User: The target is a DUF3775 domain-containing protein from Vibrio: MKNEINNIIQIESKIINQSEKLKARYGIKDLGLNMQEPKHMEYVFECNKISEELSDYLKTLSDDDLSQLVALMYAGRDRLAFNKKDEFNQYYESIKEQGFTNRNTCIRKICEKEMSLSTYYSRALNMVHSLNFDVDTDFHKSK

The starting minibinder is: SAIDEAIRLIGEAFEEIEKVEDPEVKERLLSKQHKVARLVFRFVDPGMTPDEVEELLRSIASENGLTVI

Model: All structures and binding changes here are computed predictions, and none is confirmed by measurement.

User: True or false: the I7V/S31G/F43L variant is predicted to bind less tightly than the starting binder.

Model: True, so the start remains the parent sequence. In binder helix 1, Ile7 rests against target Met35 and Met41, which the shorter valine only grazes. In helix 2, position 31 stays peripheral, while leucine at 43 trades target Arg108 for Glu112. Binder Arg42 also loses its hydrogen bond to the target's Ser51 backbone. Thinner packing may contribute to the loss.

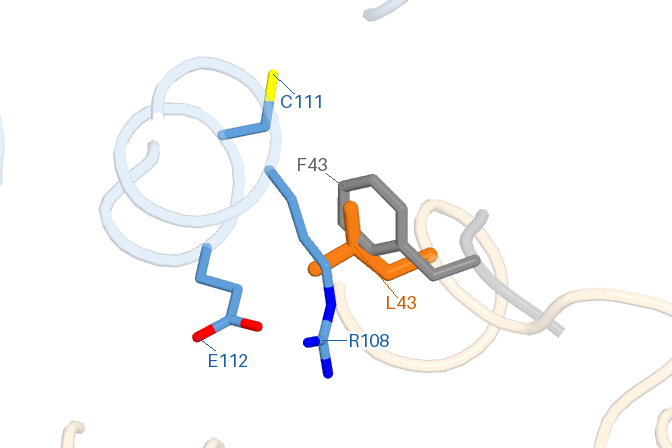
F43L beside target Arg108, Cys111 and Glu112, with the old side chain gray, the new one orange and target residues blue. Here and below, any dashes link polar atoms that lie close in one sampled model; the text counts only contacts that most of the models share.

User: Does I7F/E63W show enhanced predicted affinity over the parent sequence?

Model: No, greatly diminished. Binder Glu63, in helix 3, forms salt bridges with target Arg77 and Lys113, which neutral tryptophan cannot make. Phenylalanine also adds bulk at 7. Either could matter, but the variant has no reliable modelled placement to inspect.

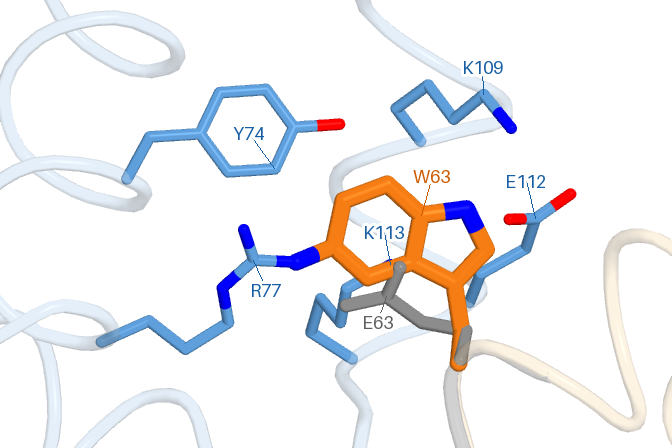
E63W with target Arg77, Glu112 and Lys113.

User: In the model, does L30M/H34V/F41V weaken or strengthen binding?

Model: Neither; it's steady, and the parent sequence stays. In the parent's helix 2, Leu30 meets target Leu31, His34 hydrogen-bonds to target Tyr43 and the Leu31 backbone, and Phe41 lies against target Met35, Met41, Val44 and Phe45. The variant docks differently, with positions 30 and 41 disengaged and Val34 against target Glu112, so the tie says little about the original contacts.

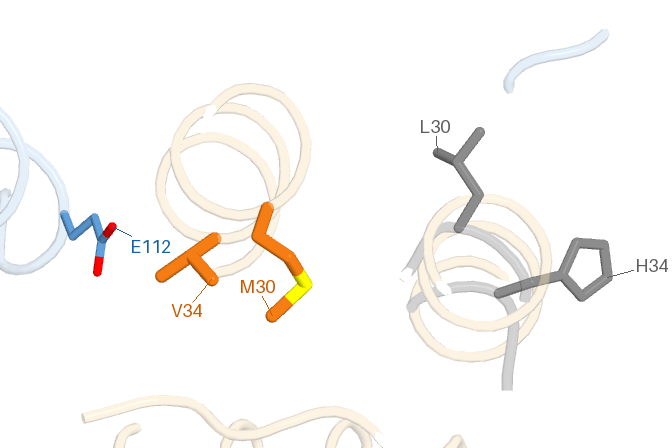
H34V and L30M with target Glu112, the old binder overlaid on the new pose.

User: Briefly, how is L30V/L39I expected to fare against the parent sequence?

Model: It fares worse. Binder Val30 still reaches target Leu31, but at binder position 39, leucine's contact with target Glu112 fades to a light touch. Both replacements branch at the beta carbon, which may suit helix 2 less well.

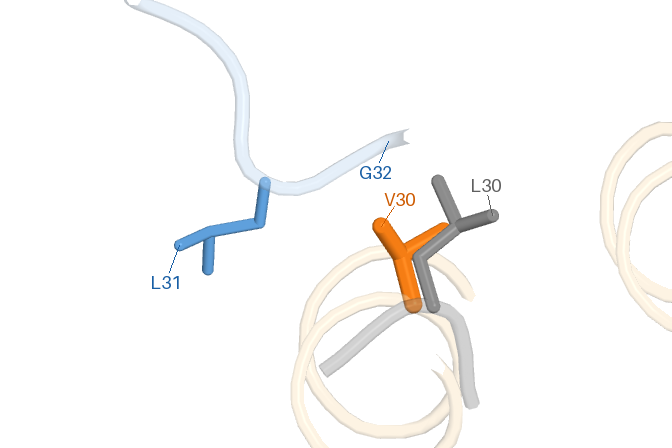
L30V near target Leu31 and Gly32.

User: True or false: I10A/S31F/H34W binds less tightly than the parent sequence in the prediction.

Model: True. The binder shifts, bringing its new Phe31 and Trp34 against target Glu112. Binder His34's hydrogen bonds are gone, and alanine at 10 lacks isoleucine's contact with target Met35. The new aromatic contacts apparently fail to compensate.

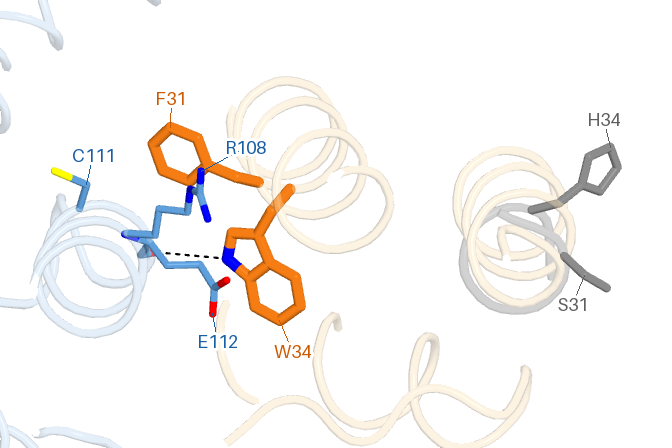
H34W and S31F with target Arg108, Cys111 and Glu112, the old binder superimposed on the new pose.

User: Is computed affinity enhanced with F41I/F43Q/E63Y?

Model: No, diminished. The binder again sits differently. Its Gln43 hydrogen-bonds to target Lys23, whereas phenylalanine lay against target Arg108 and Cys111. Binder Ile41 and Tyr63 find no lasting partners, so hydrophobic packing and salt bridges disappear together.

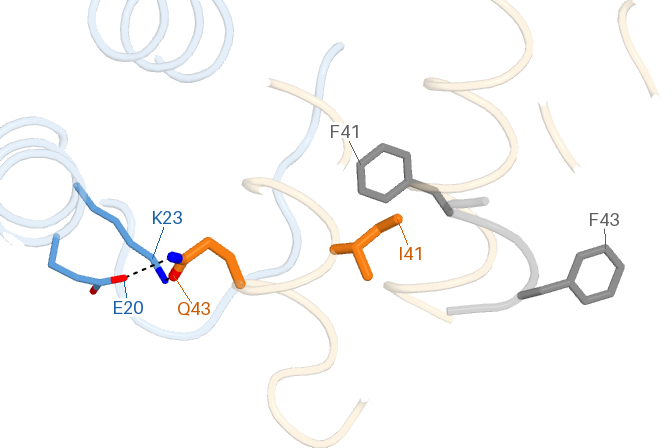
F43Q and F41I with target Glu20 and Lys23, the old binder overlaid on the new pose.

User: Is F41L/F43K predicted to weaken or strengthen binding?

Model: It weakens it sharply, leaving no trustworthy docking arrangement. Both aromatic rings of binder helix 2 are removed. Lysine at 43 would put a positive charge near target Arg108, a plausible problem, though this step cannot separate the mutations.

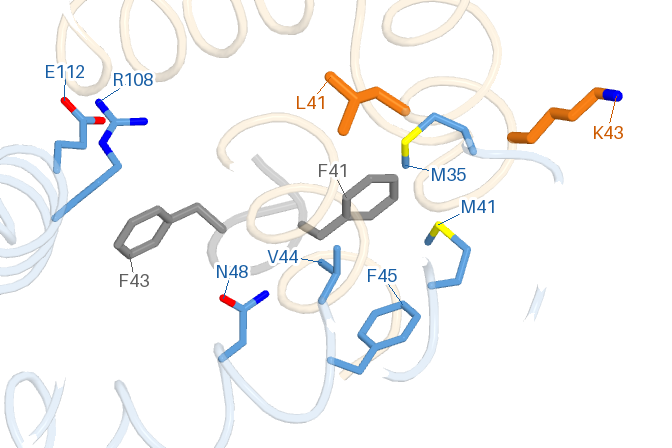
F43K and F41L laid onto the earlier pose, with target Met35, Met41, Val44 and Arg108.

User: How does R38I/S59M fare in the model?

Model: About equally, so it isn't kept. Binder Arg38, in helix 2, hydrogen-bonds to target Ser19 and forms a salt bridge with Glu114. Isoleucine gives up both but lies against target Tyr43 and Cys47, retaining the backbone hydrogen bond to Asn48. Nonpolar contact may offset the polar losses. Binder position 59 only brushes target Lys109 either way.

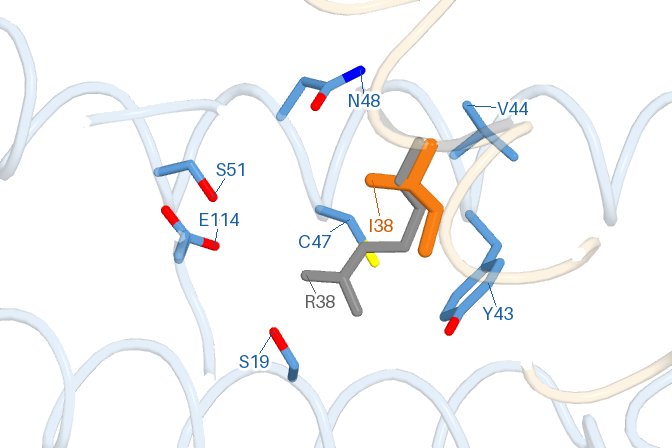
R38I among target Ser19, Tyr43, Cys47 and Glu114.

User: True or false: F43D/E63Y is expected to bind less tightly than the parent sequence.

Model: True. Binder Asp43 hardly reaches target Arg108 despite their opposite charges, and loses the ring's contact with Cys111. Binder Tyr63 hydrogen-bonds to target Lys113 but cannot make glutamate's salt bridges. Binder Arg38 and Arg42 also rearrange their contacts, so the cost may be spread widely.

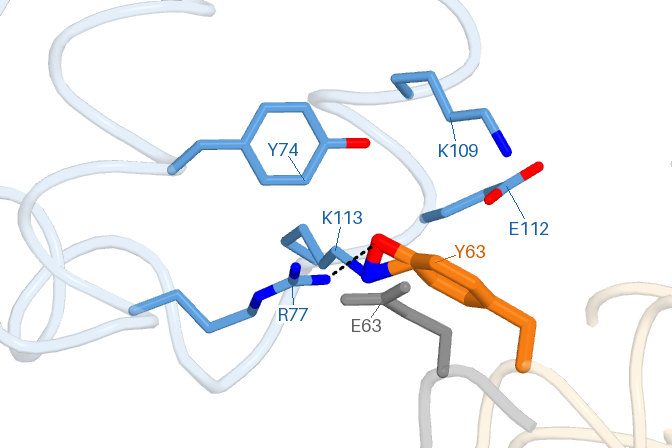
E63Y beside target Arg77, Glu112 and Lys113.

User: Does I10V/F14Y show enhanced affinity in the prediction?

Model: No, comparable, and the parent sequence stands. In binder helix 1, Val10 keeps the contact with target Met35. Tyr14 covers target Gly32, Leu33 and Met35 as phenylalanine does, adding a hydrogen bond to the Leu33 backbone. That bond may merely repay the cost of taking the hydroxyl out of water.

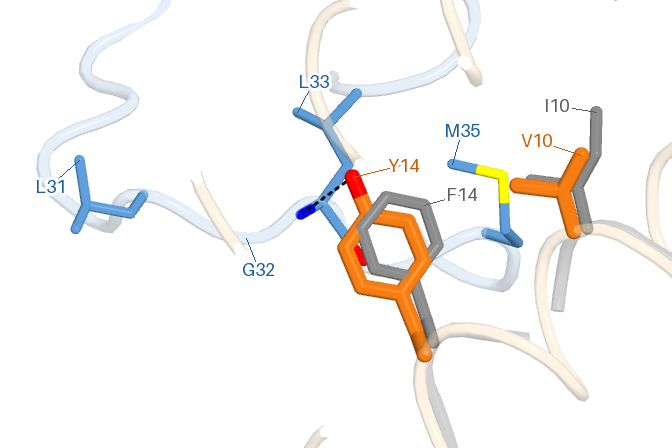
F14Y and I10V along target Gly32, Leu33 and Met35.

User: Does A13G/F41L weaken or strengthen modelled binding?

Model: It strengthens it, and this becomes the parent sequence. Binder position 13 has no persistent target contact before or after. Leu41 keeps target Val44 but loses phenylalanine's contacts with Met35, Met41 and Phe45, so the contacts don't explain the gain. Leucine is evidently acceptable here, which casts suspicion on F43K in the earlier pairing.

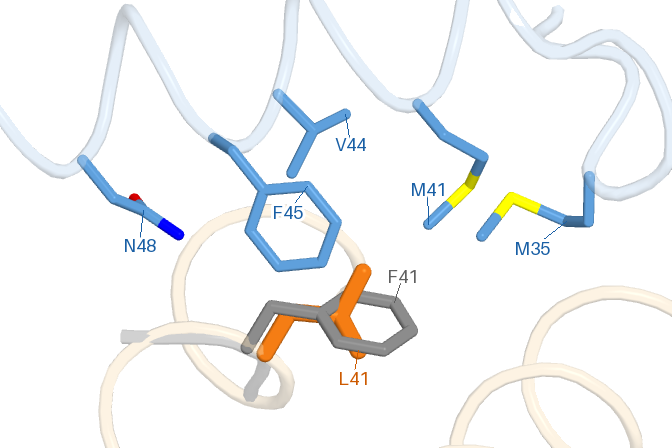
F41L facing target Met35, Met41, Val44 and Phe45.

User: How is A37M/R42Q/E63R predicted to fare against this parent sequence?

Model: Far worse, with no dependable pose. Binder Arg42, in helix 2, forms a salt bridge with target Glu114 and hydrogen-bonds to the Ser51 backbone; glutamine is shorter and uncharged. Binder Arg63 would bring positive charge beside target Lys113, and Met37 adds bulk near target Leu33 and Val44. Any of these could be responsible.

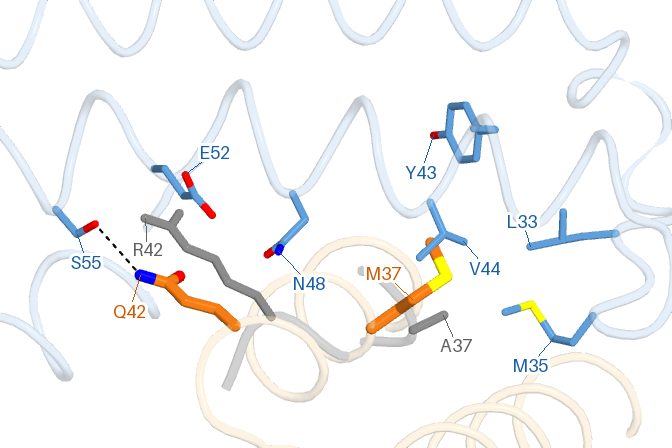
R42Q and A37M with target Leu33, Val44 and Asn48.

User: True or false: L30F/K35D has weaker computed binding than the parent sequence.

Model: True. Binder Lys35, in helix 2, lies along target Met115 and hydrogen-bonds to Ser116 and the Glu114 backbone. Aspartate, short and negative in an acidic neighborhood, loses those bonds. That probably outweighs binder Phe30's added contact with target Gly32, although binder His34 also loses its bond to the target's Leu31 backbone.

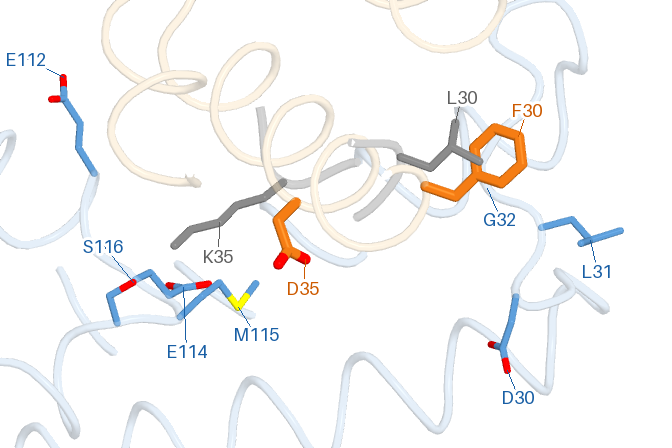
K35D and L30F with target Leu31, Gly32, Glu114, Met115 and Ser116.

User: Does F14M/S31H enhance predicted affinity?

Model: Yes, and both mutations are carried forward. Each touches less: binder Met14 retains only target Gly32, and His31 just skims target Leu31. Nearby, binder Gln33 gains a hydrogen bond to the target's Leu33 backbone, binder Leu30 reaches target Gly32, and binder Leu41 reaches target Met41, while His34 loses its backbone partner. Flexible methionine may let these neighbors settle better.

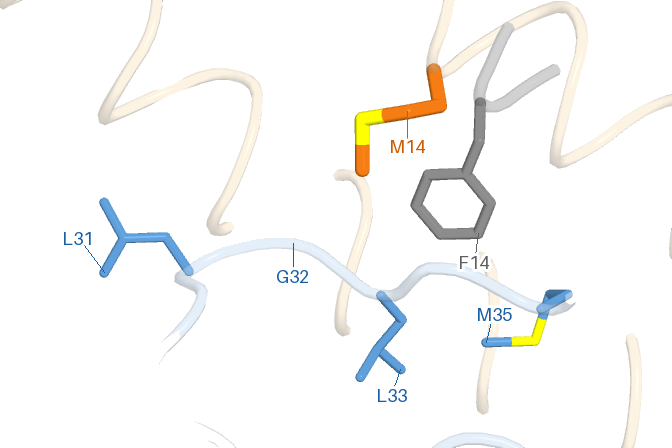
F14M beside target Gly32, Leu33 and Met35.

User: Is I3L/E15K/D45N expected to weaken or strengthen binding?

Model: It strengthens it, giving a new parent sequence. Binder positions 3 and 15 in helix 1 and 45 in a loop make no sustained target contact before or after, so contacts offer no explanation. A less negative charge or a steadier fold might help, but that is conjecture.

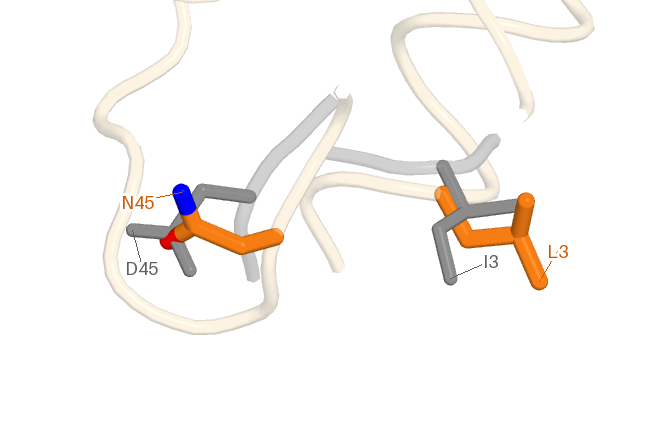
I3L and D45N, with no target residue close enough to draw.

User: How does Q33I/R38M compare with the parent sequence in the model?

Model: It fares much worse. In the parent, binder Gln33 hydrogen-bonds to the target's Leu33 backbone, and binder Arg38 bonds to target Ser19 while touching Cys47 and Met115. Neither replacement can donate such a bond, and both lose contact as the binder moves. Since isoleucine at 38 is tolerated earlier, losing arginine alone may not explain this.

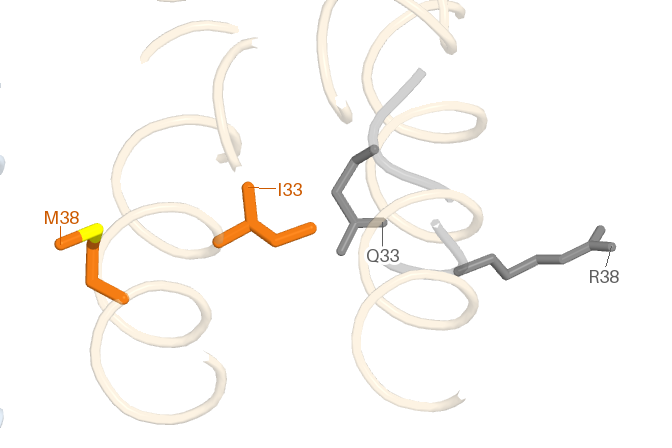
R38M and Q33I, the old binder overlaid on the new pose, with no target residue near enough to draw.

User: True or false: M14A/R38Q is predicted to bind less tightly than the parent sequence.

Model: True, by a wide margin. The binder is displaced: its Ala14 lacks methionine's contact with target Gly32, and its Gln38 bonds to the target's Glu112 backbone instead of Ser19. Shortening side chains on both helices may leave too little to hold the original position.

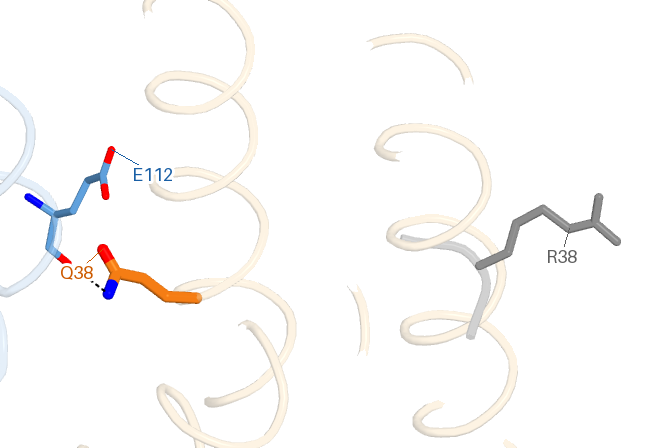
R38Q with target Glu112, the old binder superimposed on the new pose.

User: Does H34Q/L41I/F43N show enhanced modelled affinity?

Model: No, diminished. Binder Gln34 gives up histidine's packing and hydrogen bond with target Tyr43, bonding instead to Lys23 and the Asp30 backbone. Binder Ile41 swaps target Met41 for Met35, and Asn43 keeps only target Glu112, losing Arg108 and Cys111. The new polar bonds seem a poor exchange for the rings.

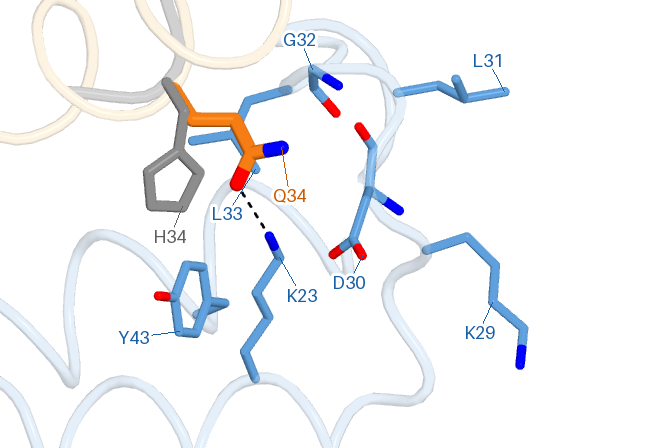
H34Q among target Lys23, Asp30, Leu33 and Tyr43.

User: Does H31S/H34Q weaken or strengthen predicted binding?

Model: It weakens it greatly. Binder position 31 only brushes target Leu31 with either residue. Binder Gln34 again abandons target Tyr43, bonding to Lys23 and the Leu31 backbone. The repeat suggests that histidine's pairing with Tyr43 matters in this pose, though restoring serine at 31 may also cost something.

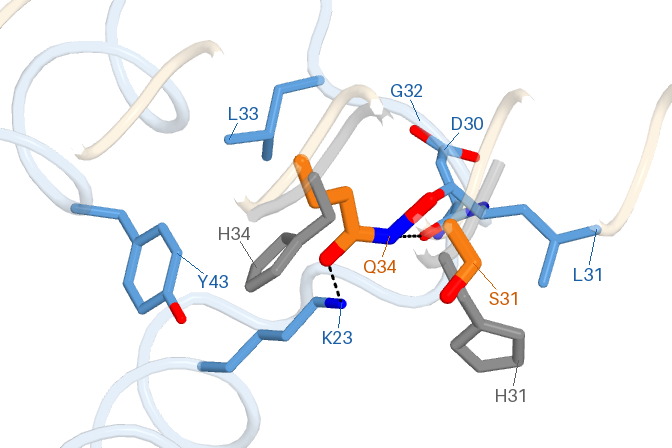
H34Q and H31S with target Lys23, Leu31, Leu33 and Tyr43.

User: Which design comes out best overall?

Model: The one carrying I3L/A13G/F14M/E15K/S31H/F41L/D45N. It is predicted to bind far better than the start, with a confidently modelled interface.

Its sequence is: SALDEAIRLIGEGMKEIEKVEDPEVKERLLHKQHKVARLVLRFVNPGMTPDEVEELLRSIASENGLTVI

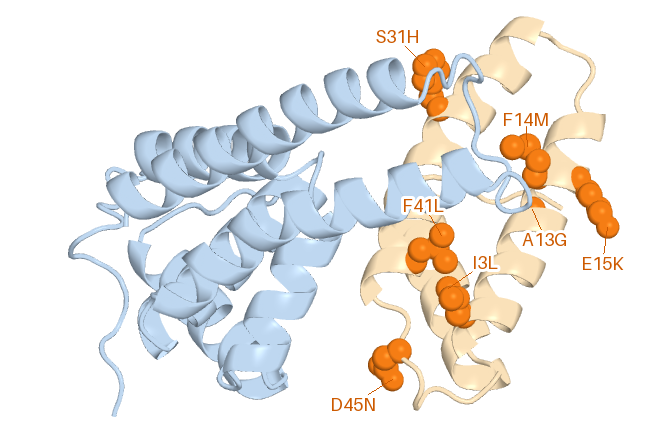
The final complex, with the target pale blue, the binder pale orange and side chains differing from the start as orange spheres.

User: What does this target want from a binder?

Model: The predictions favor an interface carried by binder helix 2, though mutations always come in groups, so individual preferences are inferences. That helix offers His34 to target Tyr43, Lys35 to target Met115 and Ser116, and Arg42 to target Glu114 and Ser51. Gln33 donates a hydrogen bond to the target's Leu33 backbone. Binder Arg38 reaches target Ser19 and Cys47, with isoleucine tolerated in one setting.

Hydrophobic support comes from binder Ile7 and Ile10 at target Met35, Met14 and Leu30 at the target's Leu31–Gly32 loop, and Leu41 at target Met41 and Val44; aromatic rings appear unnecessary at 14 and 41. Binder position 43 favors phenylalanine against target Arg108 and Cys111, and 63 favors glutamate beside target Arg77 and Lys113, as every variant replacing either fares worse in the model.

The predictions argue against polar or charged residues at binder position 43, aromatic or positive ones at 63, aspartate at 35, glutamine at 34 or 42, and removing the hydrogen-bond donors at 33 and 38 together.